The starting design is a 90-residue, largely helical minibinder that finds no well-defined position on its target, cobalt-precorrin 5A hydrolase / precorrin-3B C17-methyltransferase from an unclassified Streptomyces. All structures and shifts in binding described here come from computation, not from experiment.

Target sequence: MLADAPRSAHLGTLVVGVGASRGVCADEVAGLVLEVLREAGLPVGAVAELVTVAPKVREPGIVGAAARLGLPLRAHPAEVLARVAVPHPSGAALAALGTPSVAEAAALVGGGQLLVPKRKSRPRDGHPSMATCALVRRPVGTVA

Starting binder sequence: MINPEKLKDFSNEDFEELSKIFKRKLKKFREQGDEEAYFSLRFLFRRFIAGFQYYAIFSEEGKPDGKFGGFSLKEFKKMIKESVKKVQSQ

Here is the predicted structure of the unmutated complex.
């Protein structure tokens, strides 16, 4: 009894949406991304990019995490992300910041299947979580 | 053939023009079913994209001697140039 395994060529259509507070440590962001990938049973090599909201594309913790993981960043304006339908919207965050859920909206803006919904980091030193993450698989054939 | 040593400014125009080379070859290998070449090139393209992004960030911050994520500005430039050289040698 053998099941057909997906060809590995299709695994590189994963995207990871990332949100973070100002001043987040790069280890916190990278650790969360790796945790989300582990939950999905997928390697970091299958991820095409990290995605976030435009004001966060220069956040040192996000950039440092992306560099450590070998992943490029993509960003979208907050108003673009505000229109993305997400399973876990935050009305208060949308009203105050214009971003209902940076992690889920950023992951879903190009469409696809949400594999891991929004997750918060769990910092070892006990400080409050400063990072969020979500994982999406974009449809095959939309990568060009 | 593009000479990577003339990449002086690492502009958005440079990025877009060089990206076309990677995209054309990725499409070719996908259509041929050459999975090994496709994955190898996709990894190279990902590093090319990342190198451009991080070089731009470091250049804007004005820290030419510093490191970011374990990489220097010179190392990001090298990542870009080597990626361009490799893609054109395939």
């Amino acid at each position: 009894m053998l099941a057909d395994a997906p060809r590995s060529a299709h695994l590189g259509t994963l995207v990871v949406g990332v949100g973070a507070s100002r001043g987040v440590c790069a280890d916190e962001v990278a650790g969360l991304v790796l945790e989300v990938l582990r939950e999905a049973g997928l390697p970091v090599g299958a991820v095409a990019e990290l995605v976030t909201v435009a004001p966060k594309v220069r956040e040192p913790g996000i950039v440092g995490a992306a560099a450590r993981l070998g992943l490029p960043l993509r960003a979208h304006p907050a108003e673009v992300l505000a229109r993305v339908a997400v399973p876990h919207p935050s009305g208060a965050a949308l009203a105050a910041l214009g971003t209902p859920s940076v992690a889920e909206a950023a992951a879903l803006v190009g469409g696809g299947q949400l594999l891991v919904p929004k997750r918060k980091s769990r910092p070892r030193d006990g400080h409050p979580s400063m990072a969020t993450c979500a994982l999406v698989r974009r449809p095959v054939g939309t990568v060009a | 053939m593009i000479n990577p040593e003339k990449l002086k400014d690492f502009s958005n125009e440079d990025f877009e023009e060089l990206s076309k080379i990677f995209k054309r070859k990725l499409k070719k290998f996908r259509e041929q079913g050459d999975e090994e070449a496709y994955f190898s090139l996709r990894f190279l393209f990902r590093r090319f994209i990342a190198g451009f992004q991080y070089y731009a960030i470091f250049s804007e911050e004005g820290k030419p001697d510093g490191k970011f994520g374990g990489f220097s500005l010179k190392e990001f430039k090298k990542m870009i140039k080597e990626s361009v050289k490799k893609v054109q040698s395939q």

The first design carries R42K, and predicted binding gets better. The binder now settles into a defined pose, with Lys42 of its second helix grazing target Leu11 and Ala144. Lysine keeps the positive charge with a smaller tip, which may fit more easily here, though such light contacts hardly explain the gain. The change is kept.

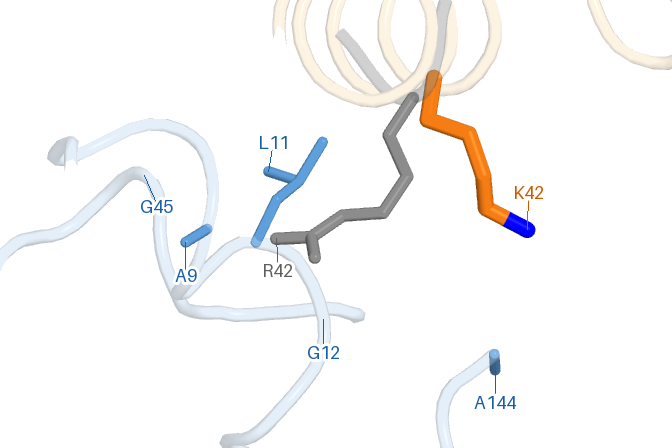
R42K beside target Leu11 and Ala144, with the old side chain in gray, the new one in orange and target residues in blue. Only one of the repeated predictions is pictured each time, with dashes for its possible hydrogen bonds; the description keeps to bonds found in a majority of the models.

Modelling suggests that K23E+F29L+F45Y severely hinders recognition of the target. Lys23 and Phe29 in the binder's first helix and Phe45 in its second have no lasting target contact beforehand, yet the defined pose disappears. This design cannot assign the loss to any one change, and all three are dropped.

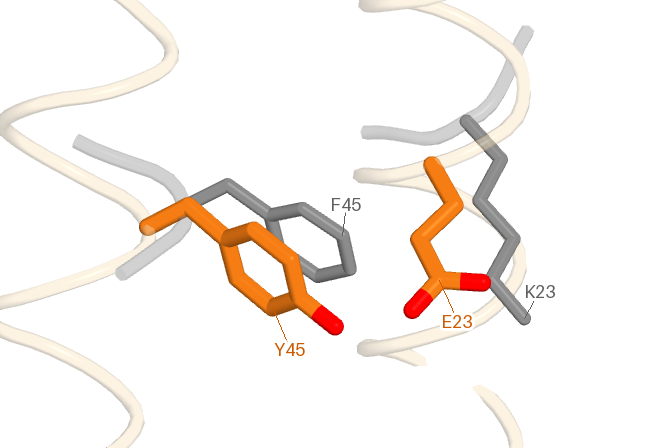
K23E and F45Y, with no target residue near enough to draw.

F45Y alone appears highly detrimental to predicted binding. Adding a hydroxyl to a ring that does not steadily touch the target is enough to leave the binder without a reliable placement. The contacts offer no reason, and Phe45 stays.

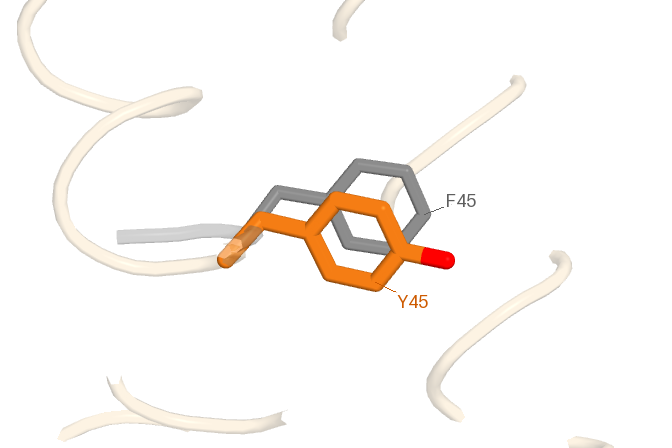
F45Y, with no target residue within drawing range.

Against the best design so far, R46K is predicted to make a much poorer binder. Arg46, in the second helix, rests on target Ala48 and Pro72, whereas the lysine version has no clear pose. In this setting, arginine's broad, flat tip may supply packing that lysine cannot replace unaided.

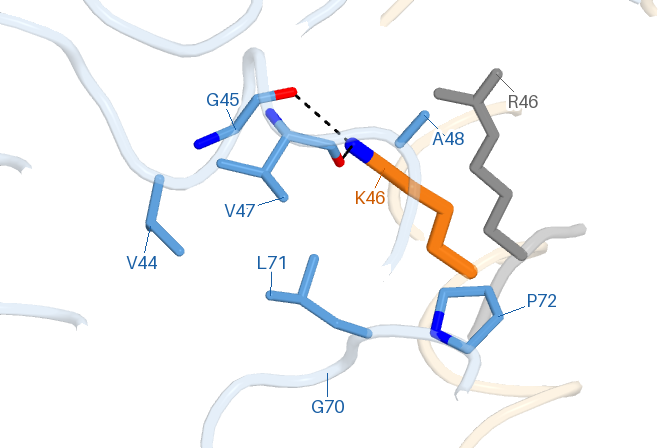
R46K near target Val47, Ala48 and Pro72.

The I57V change seems to hurt modelled binding. Like isoleucine, valine at this second-helix position lies against target Arg58 and Val63, but the binder shifts. Despite new packing on target Pro60, Gly70 and Pro72, binder Tyr54 loses its contact with target Ala66 and its hydrogen bond to the Leu71 backbone, and binder Glu61 loses its salt bridge to Arg58. These losses probably outweigh the gains, and Ile57 stays.

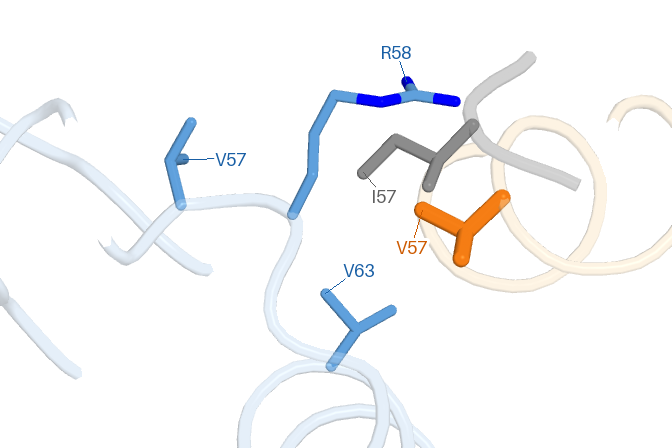
I57V beside target Val57, Arg58 and Val63.

With K23E alone, predicted binding gets far worse. Binder Lys23 has no steady partner on the target, yet reversing its charge leaves no dependable pose. No broken contact at this position accounts for the result, and the change is set aside.

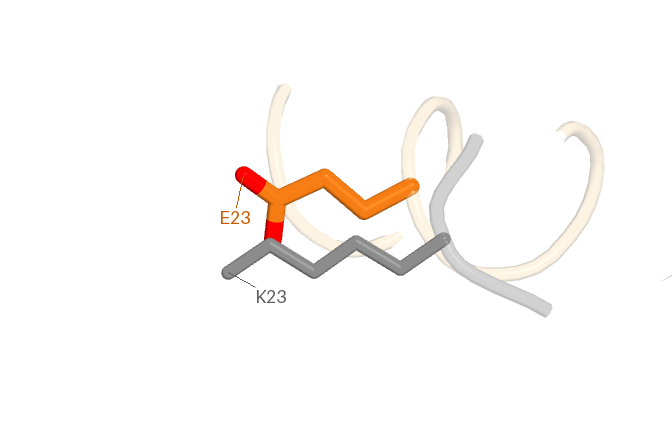
K23E, with no target residue close enough to show.

The calculation suggests that F68W hinders recognition of the target. Phe68, in a binder loop, sits against target Pro60 and Val63, while tryptophan only skims these residues and Arg58. Binder Ile49 gains packing on target Pro72, but Tyr54 comes away from target Ala66. The larger ring seems to fit this small nonpolar patch less well, and Phe68 is retained.

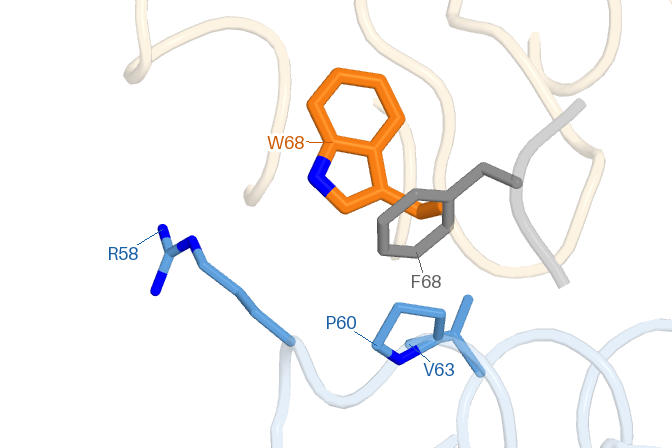
F68W beside target Arg58, Pro60 and Val63.

E60S+F68Y+M79H appears strongly detrimental to computed binding, and no clear pose remains. Beforehand, binder Glu60 forms a salt bridge with target Arg58, Phe68 covers target Pro60 and Val63, and Met79 in the third helix brushes target Ala67. Removing the charge or bringing polar groups to the nonpolar contacts could each be costly, but their effects cannot be separated. None is kept.

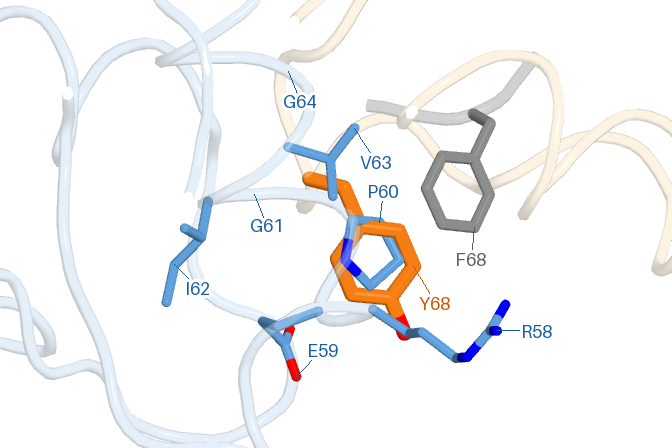
F68Y, with the variant laid onto the earlier design's pose, near target Arg58, Pro60 and Val63.

Compared with the best design so far, F76Y is predicted to leave binding essentially unchanged. Either ring in the third helix leans on target Ala67, and binder Met79 now lies more closely against that alanine too. The hydroxyl seems tolerated without adding anything useful, so the design with R42K alone goes forward.

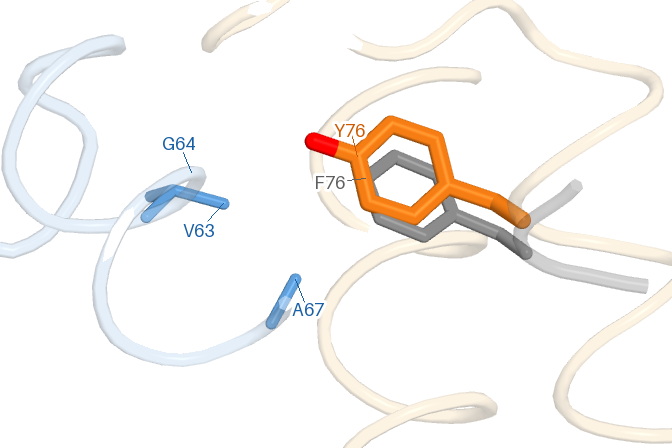
F76Y beside target Val63, Gly64 and Ala67.

The K23E+K42Q+R46K combination seems to help predicted binding. In a shifted pose, binder Glu23 hydrogen-bonds to target Ser8. Gln42 replaces a glancing contact with packing on target His10 and Leu11 and a hydrogen bond to the His10 backbone. Lys46 still lies on target Ala48 and Pro72, adds Leu11, and hydrogen-bonds to the backbone of Leu11, Gly45 and Val47, whose carbonyls are natural partners for its ammonium group. Binder Leu26 and Tyr38 also reach His10, while Phe39 and Phe71 leave target Ser8 and Gly64, respectively.

Two of these changes are very damaging singly, so their value evidently depends on context. Gln42 may enable the new arrangement, but it is not tested alone. All three are carried forward.

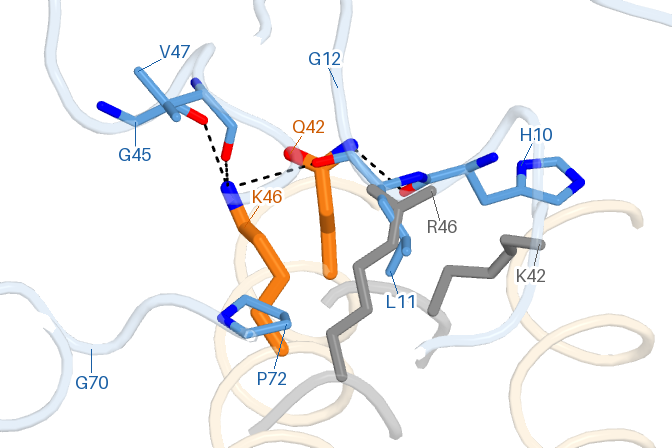
R46K and K42Q among target His10, Leu11, Gly45, Val47 and Pro72.

When it comes to I49Y, modelled binding gets much worse. Ile49, in the second helix, nestles among target Ala5, Pro6, Leu11 and Pro72, of which tyrosine keeps only Ala5 and Pro72. The binder moves, picking up packing on target Leu2, Gly70 and Leu71 but losing the hydrogen bonds from its Glu23 and Tyr38 to Ser8 and His10. The ring is probably too bulky for this cluster, and Ile49 stays.

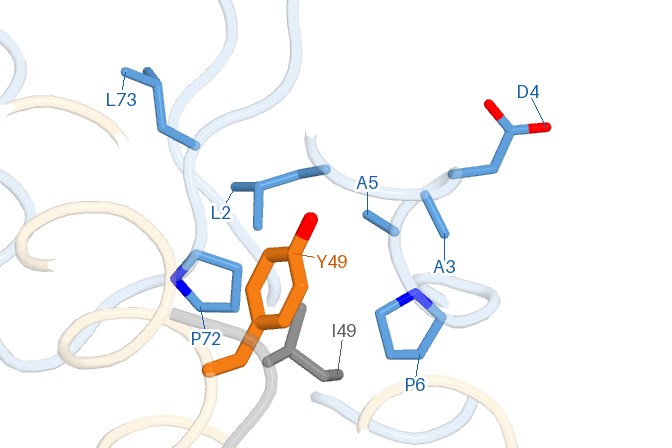
I49Y near target Ala5, Pro6 and Pro72.

Modelling suggests that E61D has little effect on recognition of the target. Glu61, in the second helix, lies against target Arg58, and the shorter aspartate forms a salt bridge with it. Binder Glu60 gains packing on Arg58 as Gln53 loses its contact with target Leu2. Either acid seems to suit this positive neighbor, and Glu61 is retained.

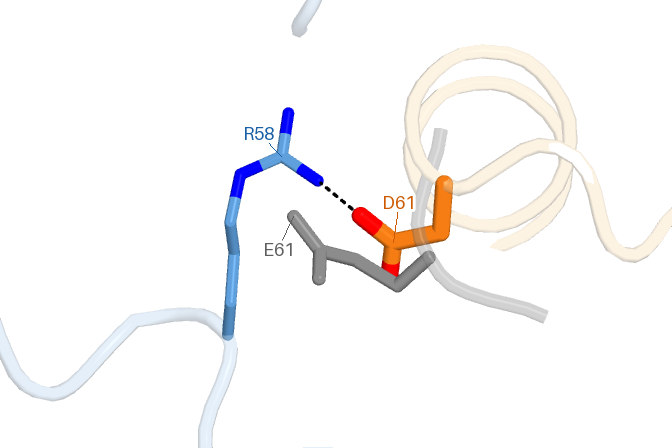
E61D beside target Arg58.

Q88L appears beneficial to predicted binding. Neither side chain at this third-helix position holds a contact with the target, so the effect is presumably indirect, perhaps through leucine's preference for helices. Binder Phe15 and Ser19 now press against target Arg7, and Glu16 forms a salt bridge with it. In exchange, Glu23 gives up its bond to target Ser8, and Leu26 and Tyr38 lose contacts with target His10. Leu88 is kept.

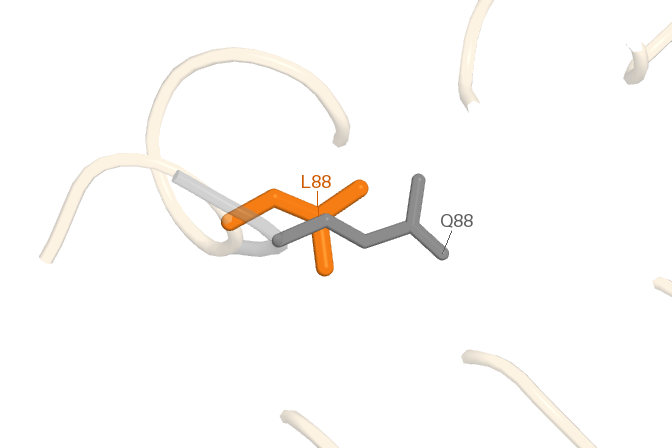
Q88L, with the old binder laid onto the new pose and no target residue near enough to draw.

Against the best design so far, V87D is predicted to give a far poorer binder. This third-helix position also lacks steady target contact before and after. The pose nevertheless moves, and binder Phe15, Glu16 and Ser19 lose their hold on target Arg7, although Gln42 and Ile49 gain contacts with target His10 and Leu11, respectively. A charge in place of valine may disturb the binder's own packing, and Val87 stays.

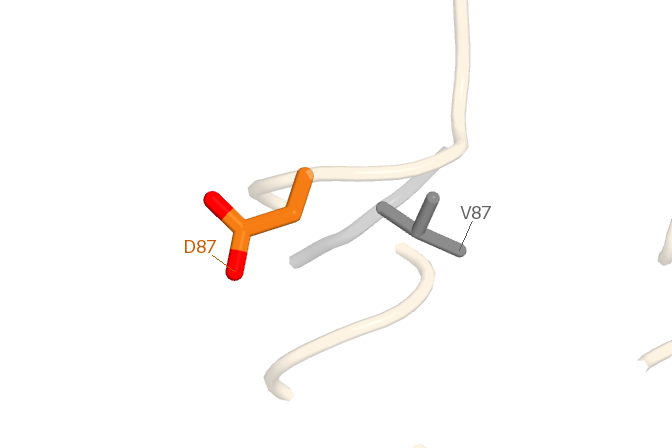
V87D, with the old binder laid onto the new pose and no target residue within drawing range.

The F45Y+G51I+I57V combination seems to hurt computed binding badly. Along the second helix, Tyr45 keeps phenylalanine's contact with target Leu11 but not with Arg7. Ile51, like the glycine before it, has no steady target partner, and Val57 lies more firmly on target Arg58 and Val63. Binder Ser19, Glu23 and Ile49 also lose contacts with Arg7, while Ala50 gains one with target Gly70. The individual changes cannot be ranked from this design, which is discarded.

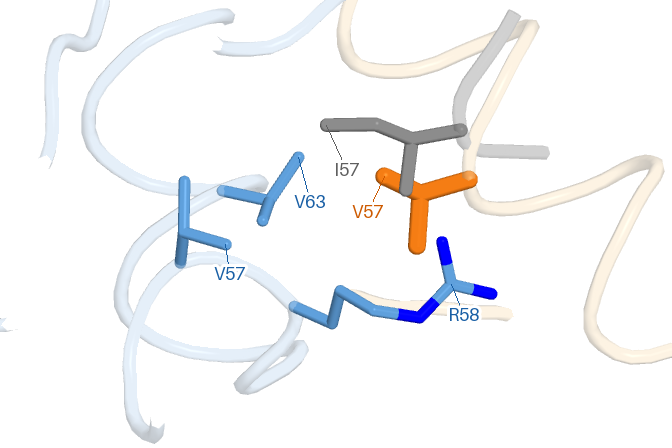
I57V with target Val57, Arg58 and Val63.

With M1G+F45Y, predicted binding gets better. Neither methionine nor glycine at the binder's N-terminus steadily touches the target. Tyr45 again keeps target Leu11 and releases Arg7, as do binder Phe15, Glu16 and Ser19 with their own Arg7 contacts. These losses do not explain the gain, and neither change can be credited alone. Tyr45 is evidently acceptable in this background, which suggests that G51I or I57V contributes to the preceding loss, unless Gly1 is compensating here. Both changes are kept.

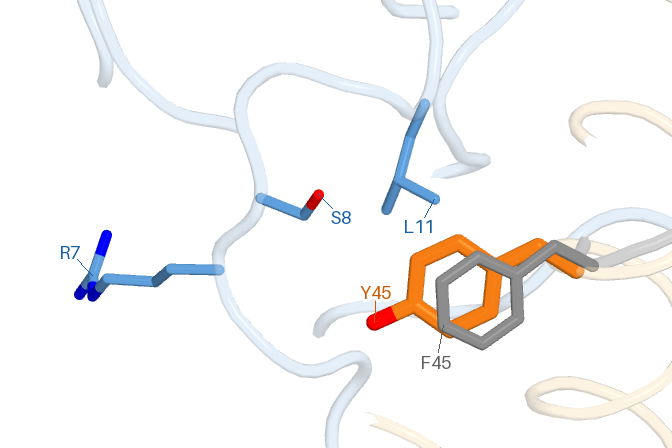
F45Y beside target Arg7, Ser8 and Leu11.

This last design is the best overall. It differs from the start by M1G+K23E+R42Q+F45Y+R46K+Q88L and is predicted to bind far better, with a well-defined interface.

Final binder sequence: GINPEKLKDFSNEDFEELSKIFERKLKKFREQGDEEAYFSLQFLYKRFIAGFQYYAIFSEEGKPDGKFGGFSLKEFKKMIKESVKKVLSQ

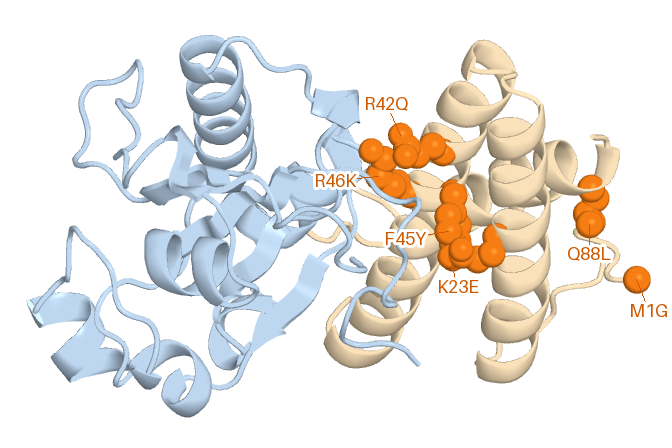
The final complex, with the target in pale blue, the binder in pale orange and the side chains that differ from the start as orange spheres.

The predictions favor a binder whose second helix combines hydrogen bonds to the target's backbone with close nonpolar packing. Polar side chains supply most of those bonds: Gln42 to target His10, Lys46 to target Leu11, Gly45 and Val47, and Gln53 to target Ala3 and Leu73. Binder Tyr54 does both jobs, bonding to the backbone of target Leu71 and Leu73 while covering Val63, Ala66 and Ala67. Isoleucine is favored at binder positions 49 and 57, phenylalanine at 68, and acids at 60 and 61 opposite target Arg58, with either acid serving at 61. Binder Phe15, Glu23, Leu26, Tyr38 and Tyr45 help hold the target's N-terminal segment.

The predictions argue against larger rings at binder positions 49 and 68, valine at 57 and aspartate at 87, even though that last position makes no steady target contact. Glu23, Tyr45 and Lys46 are favored only in company: each abolishes the defined pose when introduced alone into an early design, yet all three belong to the best one.